# Reading a Lysine-Rich Surface: Binder Design Against a DUF6855 Domain

The patch this minibinder covers is a mixed one. Two loops supply most of it, one of them rich in lysine, with a short strand and the edge of a helix alongside. Positive charge dominates, but acidic, polar and greasy spots sit close by.

Everything here is computed, not measured: a structure prediction model scores each interface, and that score, not a lab assay, settles every comparison.

The target is a DUF6855 domain-containing protein: MATAKAKDTPATKAKAASGDGSKAKPWKLKTPPGTSEYQMYRAADADPPAIVCIAGTTELRYHLSAIEDLHAMLKKHGDWMPLGSADEQKSAADGTVEAWGRSPKNPAKGWYGLKKGLRGRFGMYMPPLLEALGLAEVTHDAKNNRMRAI

The starting binder, 91 residues long: SARERREEALSKGEREVAEAFLEAIIEAAAEGDEKEIYDIKVSLVNFLDKNGVDDDDPFYDKFDEFMKVIYEGGDEREIRRLLREMAELLQ

In silico complex, binder last:
């Protein structure tokens, strides 16, 4: 209650996602450094159900369960976790959100990314969504960003 | 096989476009431009998707090998071998 107010309000303006996450009114988001804009929407009727991510001309897809699963993992982790964004074909550093998002030990037993060739960058695109949904705090430095559950 | 499973075989022109993307990745890697490498890779994957190359096409196993070598700054001979093998998988 009162401790939530220690953050001061500027983050609310910077993190306000417009839209409701439908295809007609997608969430409008920025990457953690704030240098690029992208959109996300739920495709709950897709097989498998997905979060669709539109970054420029690129469409990426992450399993819809990623929101709930990432939040639960961060709550259990109980501390800041580095994001560690990496393309699909690059190694992800151990202990990062990116590595978890492709780990055989996560609830999906592997990649949350759904489109072969474009399954990476989980640690870039998912954290700002959780932040916009009020589920996580994300840093916004030029590099080496981190997140934790709320 | 995966090639025959595609809705349509890639046309000669489509194969040439895909190969041009692969060459462009090699050129971006030689310049050390990691952002450009990623952007071209995305364009190639989108192009293949639009033209019926499914996620489970064997091209993608070879492509993963190629991209790992590209990101690691690997041997030009290995890069050229992988390029040739990918071109064969696109036929």
């Amino acid at each position: 209650m009162a401790t939530a107010k220690a953050k001061d309000t500027p983050a609310t303006k910077a993190k306000a996602a417009s839209g409701d996450g439908s295809k007609a009114k997608p969430w409008k988001l920025k990457t953690p450094p704030g240098t690029s804009e992208y959109q996300m929407y739920r495709a709950a009727d897709a097989d498998p159900p997905a979060i669709v991510c539109i970054a420029g001309t690129t469409e990426l897809r992450y399993h819809l369960s990623a929101i709930e699963d990432l939040h639960a993992m961060l709550k259990k982790h109980g501390d800041w976790m580095p994001l560690g964004s990496a393309d699909e074909q690059k190694s992800a550093a151990d202990g990062t959100v990116e590595a978890w998002g492709r780990s055989p030990k996560n609830p999906a037993k592997g990649w949350y990314g759904l489109k072969k060739g474009l399954r990476g960058r989980f640690g870039m695109y998912m954290p700002p969504l959780l932040e916009a949904l009020g589920l996580a705090e994300v840093t916004h430095d030029a590099k080496n960003n981190r997140m934790r559950a709320i | 096989s995966a090639r025959e499973r595609r809705e349509e075989a890639l046309s000669k022109g489509e194969r040439e476009v895909a190969e041009a993307f692969l060459e462009a990745i090699i050129e971006a890697a030689a310049e050390g431009d990691e952002k450009e490498i990623y952007d071209i890779k995305v364009s190639l994957v989108n192009f293949l998707d639009k033209n019926g190359v499914d996620d489970d096409d064997p091209f993608y196993d070879k492509f993963d090998e190629f991209m790992k070598v590209i990101y690691e700054g690997g041997d030009e001979r290995e890069i050229r071998r992988l390029l040739r093998e990918m071109a064969e998988l696109l036929q």

Two binder helices do most of the work. On helix 2, Glu34 pairs with the target's Lys90, Tyr38 lies against Asp87 and Arg121, and Lys41 reaches Asp87, Gln89 and the backbone of Gly117. Val42 and Val45 cover the target's Leu118, while Asn46 and Asp49 meet Lys115. On helix 3, Tyr60, Asp64, Met67, Lys68 and Tyr71 run from the target's Lys116 to Gln89. The starting design is the first lead.

## Helix 3 over Gln89

The opening candidate carries Lys68→Ser and Tyr71→Trp, both on helix 3. Lys68 rests on the target's Gln89; Tyr71 hydrogen-bonds to Asp87 and also touches Gln89 and Lys90. The prediction is that this pair makes the binder bind the target worse, so the lead stays. Neither new side chain is placed reliably, but tryptophan cannot replace tyrosine's hydroxyl, which may matter beside Asp87.

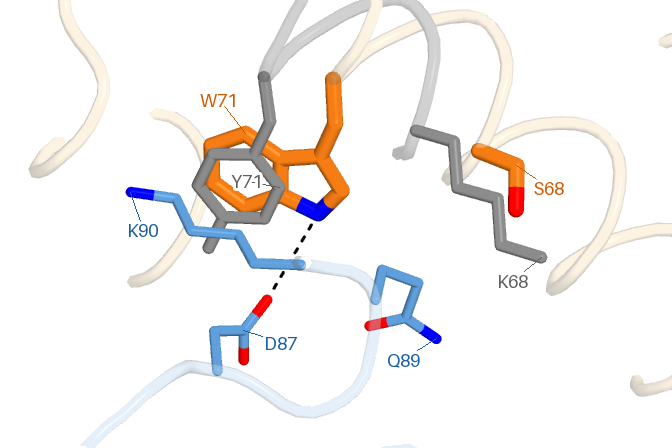
Tyr71→Trp and Lys68→Ser near the target's Asp87, Gln89 and Lys90, with the old side chains gray, the new ones orange and the target's residues blue. Only one of the repeated predictions is pictured each time, with dashes for its possible hydrogen bonds; the text goes by what most predictions agree on, which may be fewer bonds.

The next candidate combines Tyr38→Leu on helix 2 with Asp64→Glu and Met67→Leu on helix 3. Tyr38 touches the target's Asp87 and Arg121. Asp64 pairs with Lys116 and hydrogen-bonds to Gln89, despite sitting near the acidic Glu88, and Met67 also covers Gln89. Predicted binding after the three substitutions is far weaker, and the lead is kept. The model gives no dependable position for the new side chains, so the cause stays open; losing the aromatic ring at 38 is one possibility.

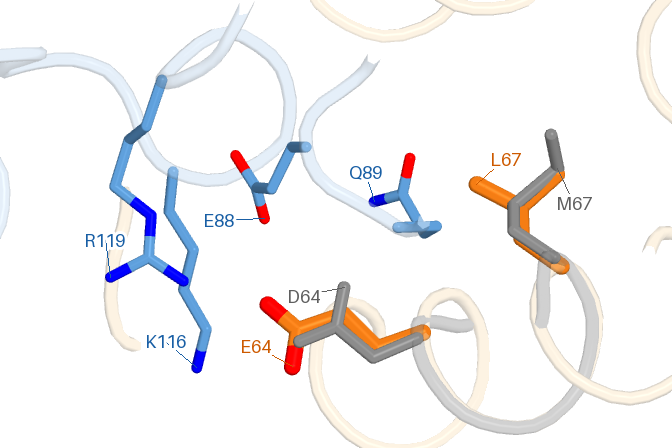
Asp64→Glu and Met67→Leu near the target's Glu88, Gln89, Lys116 and Arg119.

## Helix 2 against the 115–118 loop

Here Val45→Leu on helix 2 is joined by Met67→His on helix 3. Val45 sits on the target's Leu118 and Met67 on Gln89. The double mutant should, by prediction, bind the target far less avidly than the current lead, which is retained. With both new side chains uncertainly placed, the contacts cannot say which change hurts.

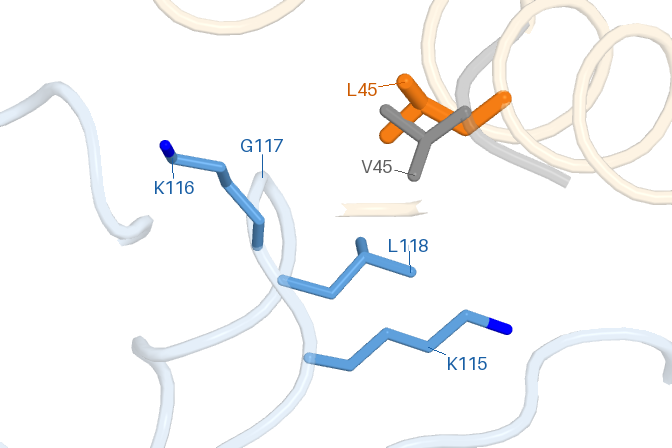
Val45→Leu near the target's Lys115, Lys116, Gly117 and Leu118.

Another candidate pairs Lys41→Met on helix 2 with Asp55→Glu in the following loop. Lys41 makes a salt bridge to the target's Asp87 and hydrogen bonds to Gln89 and the Gly117 backbone. Asp55 touches Lys116 and hydrogen-bonds to its backbone. Benchmarked against the current lead, this variant ranks far lower for predicted binding and is dropped. The new contacts are unresolved, but methionine has no charge to offer Asp87, a likely part of the loss.

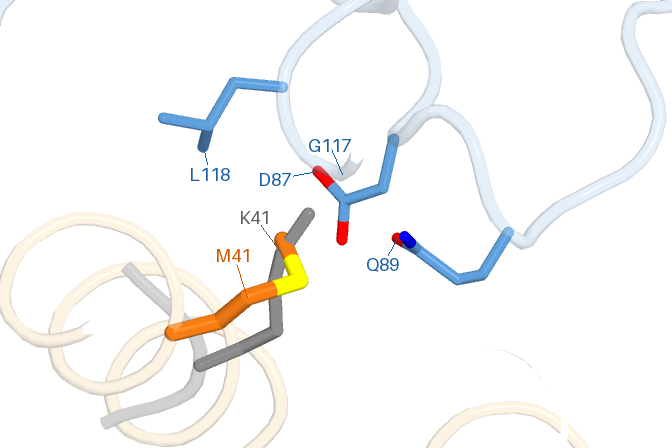
Lys41→Met near the target's Asp87, Gln89, Gly117 and Leu118.

Asn46→Thr comes with Met67→Tyr. Asn46, on helix 2, hydrogen-bonds to the target's Lys115; Met67 rests on Gln89. The model expects the pair to make the binder bind the target much worse, and the lead does not change. It cannot settle where either new side chain goes, so no contact explains the drop.

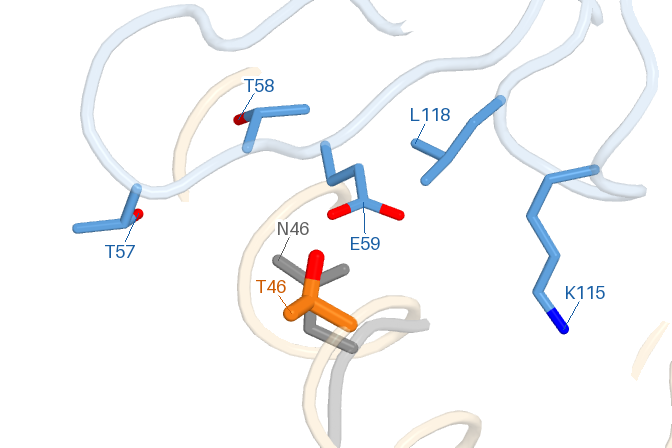
Asn46→Thr near the target's Thr57, Thr58, Glu59, Lys115 and Leu118.

## Position 49 and its surroundings

Two helix 2 substitutions follow, Ser43→Arg and Asp49→Trp. Ser43 has no steady contact with the target, while Asp49 pairs with Lys115. Predicted binding after them is stronger, and this becomes the current lead. Trp49 still covers Lys115 and hydrogen-bonds to the backbone of Lys116; Arg43 touches nothing steadily. On helix 3, Asp61 takes over from Asp64 as the salt-bridge partner of Lys116. The large ring may make up for the lost charge pair, though Arg43's share is unknown.

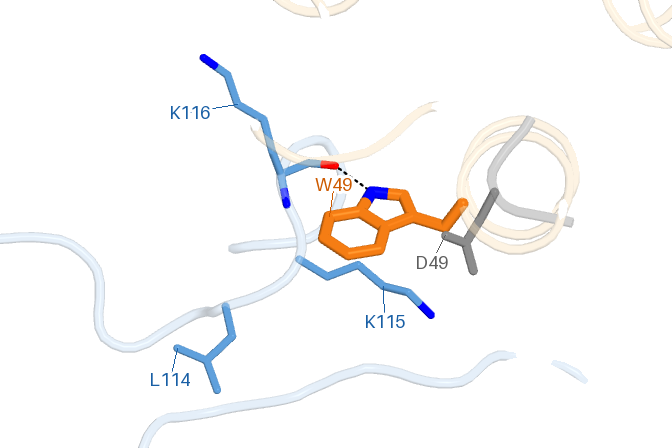
Asp49→Trp near the target's Leu114, Lys115 and Lys116.

On that lead, Val45→Leu returns, now with Leu83→Lys on helix 4. Val45 lies against the target's Gly117 and Leu118; Leu83 makes no steady contact. The double mutant should, by prediction, bind the target more avidly than the current lead, and it takes over that role. Leu45 keeps the same two contacts and Lys83 makes none. Nearby, Tyr38 and Trp49 now reach Leu118 while Val42 leaves it, and Asn46 trades Lys115 for the backbone of Thr57. More greasy cover on Leu118 may help, but the credit cannot be divided.

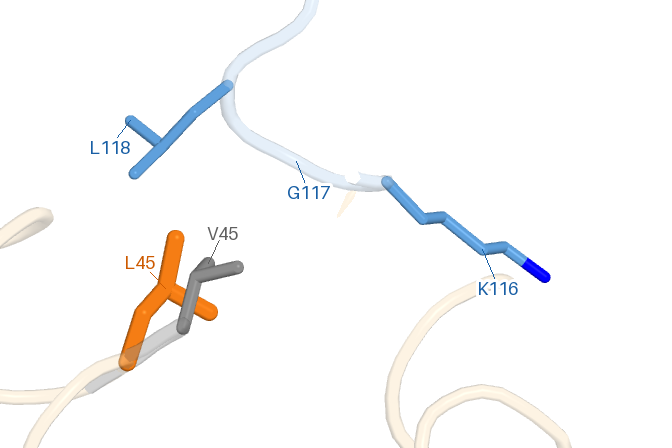
Val45→Leu near the target's Lys116, Gly117 and Leu118.

Three substitutions come next: Lys35→Asp and Trp49→Asp on helix 2, and Tyr60→Met on helix 3. Lys35 has no steady partner, Trp49 covers the target's Lys115 and Leu118, and Tyr60 rests on Lys116. Benchmarked against the current lead, the variant ranks higher for predicted binding and replaces it. Asp35 pairs with the target's Arg121, Asp49 pairs with Lys115 again, and Met60 stays on Lys116. Val42 gains Leu60 and Leu118, and Arg43 reaches Thr58, though Tyr38 lets go of Leu118 and Asn46 of the Thr57 backbone. Two new pairs of opposite charge are a plausible reason.

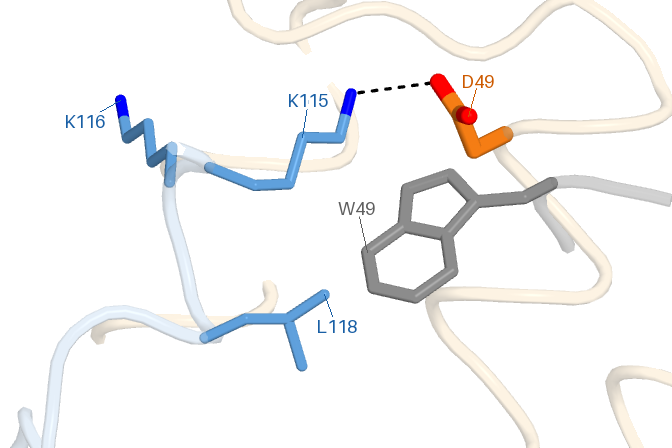
Trp49→Asp near the target's Lys115, Lys116 and Leu118.

## Position 38, between Asp87 and Arg121

Tyr38→Ala and Lys41→Ile change two neighbors on helix 2. Tyr38 covers the target's Asp87 and Arg121; Lys41 bridges to Asp87 and hydrogen-bonds to Gln89 and the Gly117 backbone. The prediction is that the two together make the binder bind the target far worse, so the lead holds. The new side chains are poorly resolved, but the pair gives up both an aromatic ring and a positive charge beside Asp87, which probably costs binding.

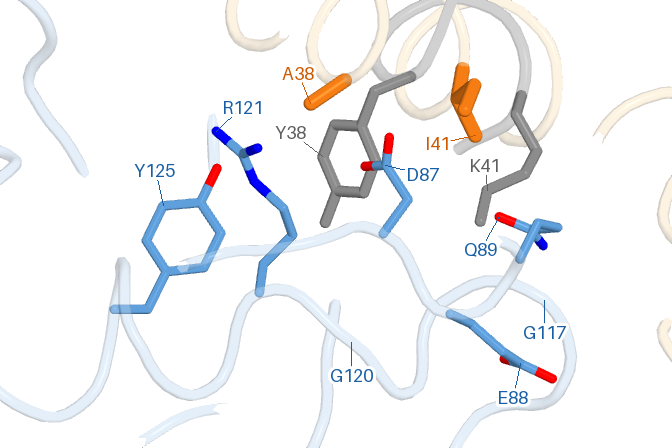
Tyr38→Ala and Lys41→Ile near the target's Asp87, Glu88, Gln89, Gly117, Gly120, Arg121 and Tyr125.

The next candidate has Tyr38→Phe, with Ala9→Pro in a loop and Phe63→Leu on helix 3. Tyr38 has the contacts just described; Ala9 and Phe63 have none that are steady. Predicted binding after these changes is about the same, and the lead is not replaced. Phe38 touches the target's Thr58, Asp87, Leu118 and Arg121, Glu34 rests on Lys90, and Asp55 adds a hydrogen bond from its own backbone to Lys116. Against that, Val42 loses Leu60 and Leu118, and Arg43 loses Thr58. These gains and losses may roughly cancel.

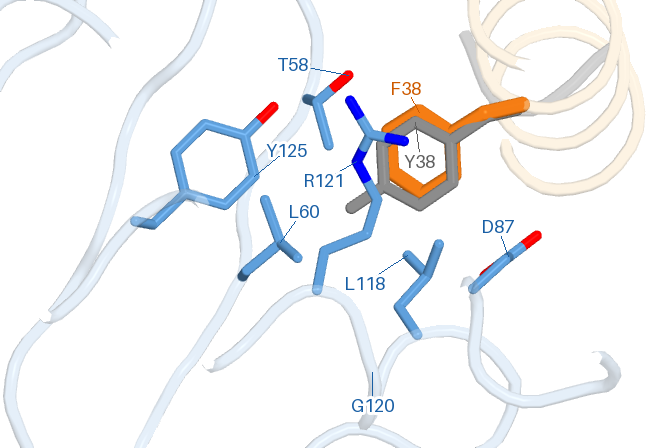
Tyr38→Phe near the target's Thr58, Leu60, Asp87, Leu118, Gly120, Arg121 and Tyr125.

Tyr38→Phe appears again, this time with Leu45→Val. In the lead, Tyr38 touches the target's Asp87 and Arg121, and Leu45 touches Gly117 and Leu118. The double mutant should, by prediction, bind the target more avidly than the current lead, and it is carried forward. Phe38 now reaches Leu60 and Tyr125 as well as Asp87 and Arg121. Val45 covers Lys115 and Leu118, and Lys41 also touches Leu118. A ring without a hydroxyl suits the greasy and aromatic neighbors, though Val45 may contribute.

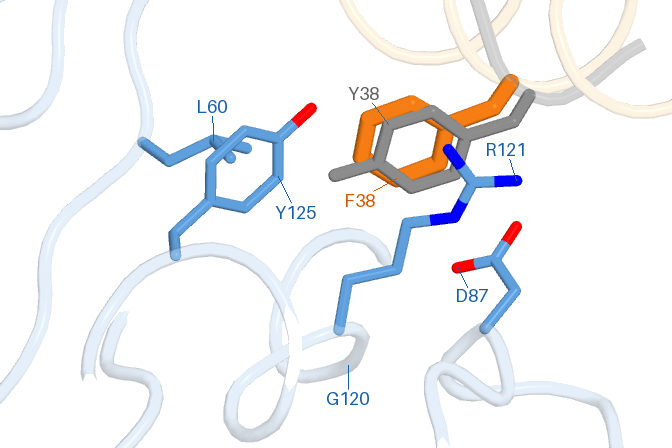
Tyr38→Phe near the target's Leu60, Asp87, Gly120, Arg121 and Tyr125.

## Charges and polar groups around the lysines

Glu34→Arg and Asp49→Glu both alter acids on helix 2. Glu34 pairs with the target's Lys90 and Asp49 with Lys115. Benchmarked against the current lead, the variant ranks far lower for predicted binding, and the lead remains. Arg34 now faces Lys90 with the same charge, and Glu49 touches Lys115 without a salt bridge. Phe38, Val42 and Arg43 also lose their contacts with Tyr125, Leu60 and Thr58. Repulsion at Lys90 is a likely contributor.

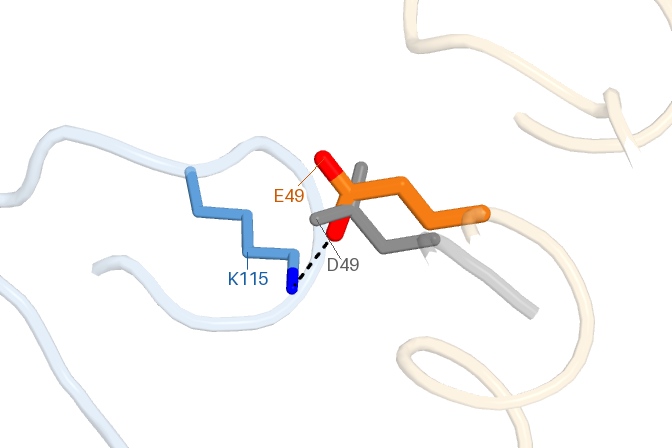
Asp49→Glu near the target's Lys115.

Another candidate joins Val45→Met and Asp49→Phe on helix 2 with Tyr71→Phe on helix 3. Val45 covers the target's Lys115 and Leu118, Asp49 pairs with Lys115, and Tyr71 hydrogen-bonds to Asp87 while touching Gln89 and Lys90. The model expects the trio to make the binder bind the target much worse, so the lead stands. Met45 touches Gly117 and Leu118, Phe49 touches Lys115 and Leu118, and Phe71 keeps its neighbors but not the hydrogen bond. Lys41 loses Gln89 and Leu118, and Asp55 its salt bridge to Lys115. The lost polar links probably outweigh the added greasy surface.

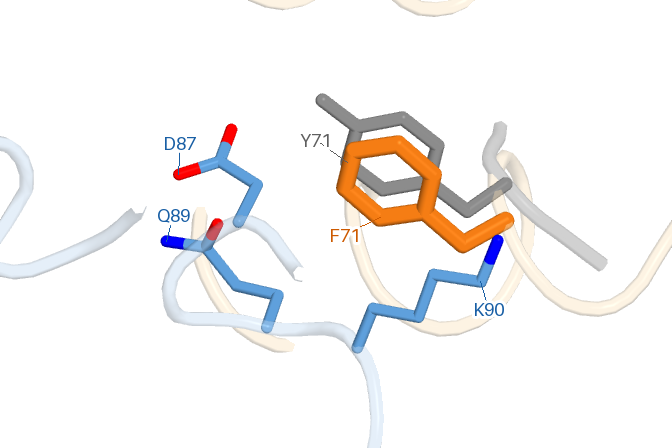
Tyr71→Phe near the target's Asp87, Gln89 and Lys90.

Glu34→Leu is combined with Asp64→Glu. Glu34 pairs with the target's Lys90; Asp64 hydrogen-bonds to Gln89 close to the acidic Glu88. Predicted binding after both is far weaker, and the lead is unchanged. Leu34 only grazes Lys90 and Arg121, and Glu64 stays near Glu88 without the hydrogen bond. Lys41 also leaves Leu118, and Arg43 leaves Thr58. An uncharged leucine cannot pair with Lys90, a probable part of the cost.

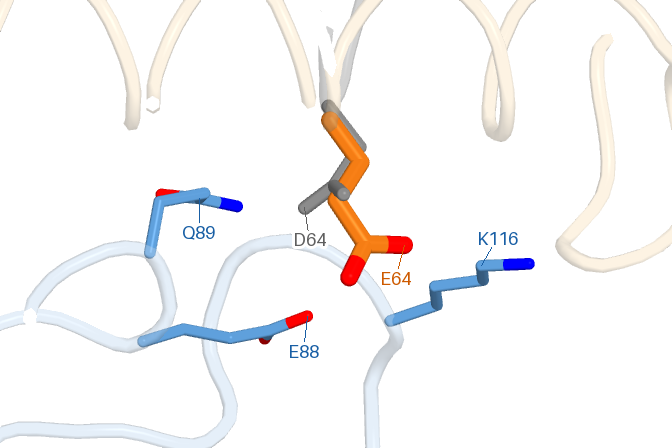
Asp64→Glu near the target's Glu88, Gln89 and Lys116.

Glu34→Tyr is paired with Lys68→Tyr on helix 3. Glu34 holds the salt bridge to the target's Lys90, and Lys68 rests on Gln89. The double mutant should, by prediction, bind the target far less avidly than the current lead, which keeps its place. Tyr34 makes only slight contact with Arg121, Tyr68 still covers Gln89, and Arg43 loses Thr58. The missing charge pair at Lys90 is the likeliest reason.

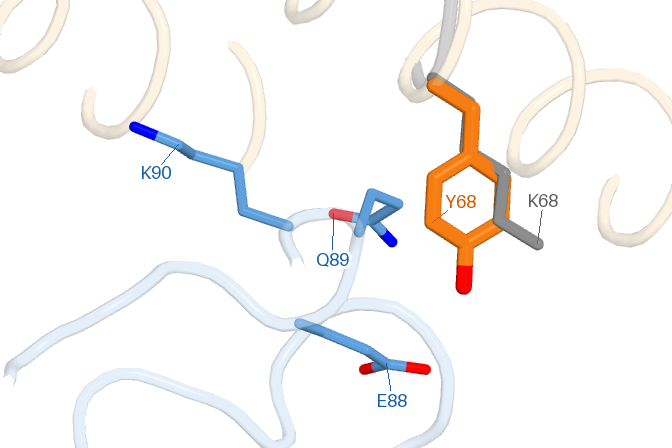
Lys68→Tyr near the target's Glu88, Gln89 and Lys90.

## What this target wants from a binder

The best design overall is the one that joined Tyr38→Phe with Leu45→Val. It is predicted to bind far better than the start, from which it differs by Lys35→Asp, Tyr38→Phe, Ser43→Arg, Tyr60→Met and Leu83→Lys.

The best design: SARERREEALSKGEREVAEAFLEAIIEAAAEGDEDEIFDIKVRLVNFLDKNGVDDDDPFMDKFDEFMKVIYEGGDEREIRRLKREMAELLQ

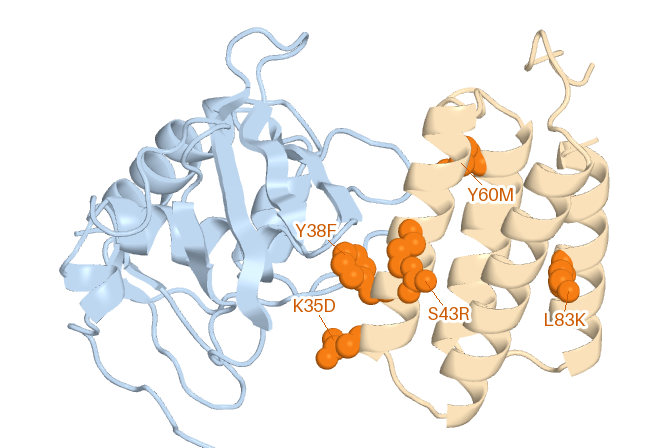
The whole final complex, with the target pale blue, the binder pale orange and the side chains that differ from the start shown as orange spheres.

The predictions favor acids on helix 2 facing the target's basic residues: Glu34 for Lys90, Asp35 for Arg121 and Asp49 for Lys115. Arginine, leucine and tyrosine at 34 all appear in far weaker candidates. Position 49 is less strict, since tryptophan also served in a lead, but glutamate and phenylalanine there came with large losses.

Position 38 calls for an aromatic side chain, with phenylalanine at least as good as tyrosine; leucine and alanine fared badly in company. Lys41 is best left to serve Asp87, Gln89 and the Gly117 backbone, as both greasy replacements came with large losses. Val42 and residue 45 give greasy cover to Leu118, and at 45 both valine and leucine have served in leads.

On helix 3, Tyr71 seems worth keeping for its ring and its hydrogen bond to Asp87. Asp64 looks preferable to glutamate, and no replacement tried at Met67 or Lys68 improved the prediction. What to avoid is putting positive charge against Lys90, or giving up polar links for bulk. Every candidate changed at least two residues, so these are leanings for each position, not isolated effects.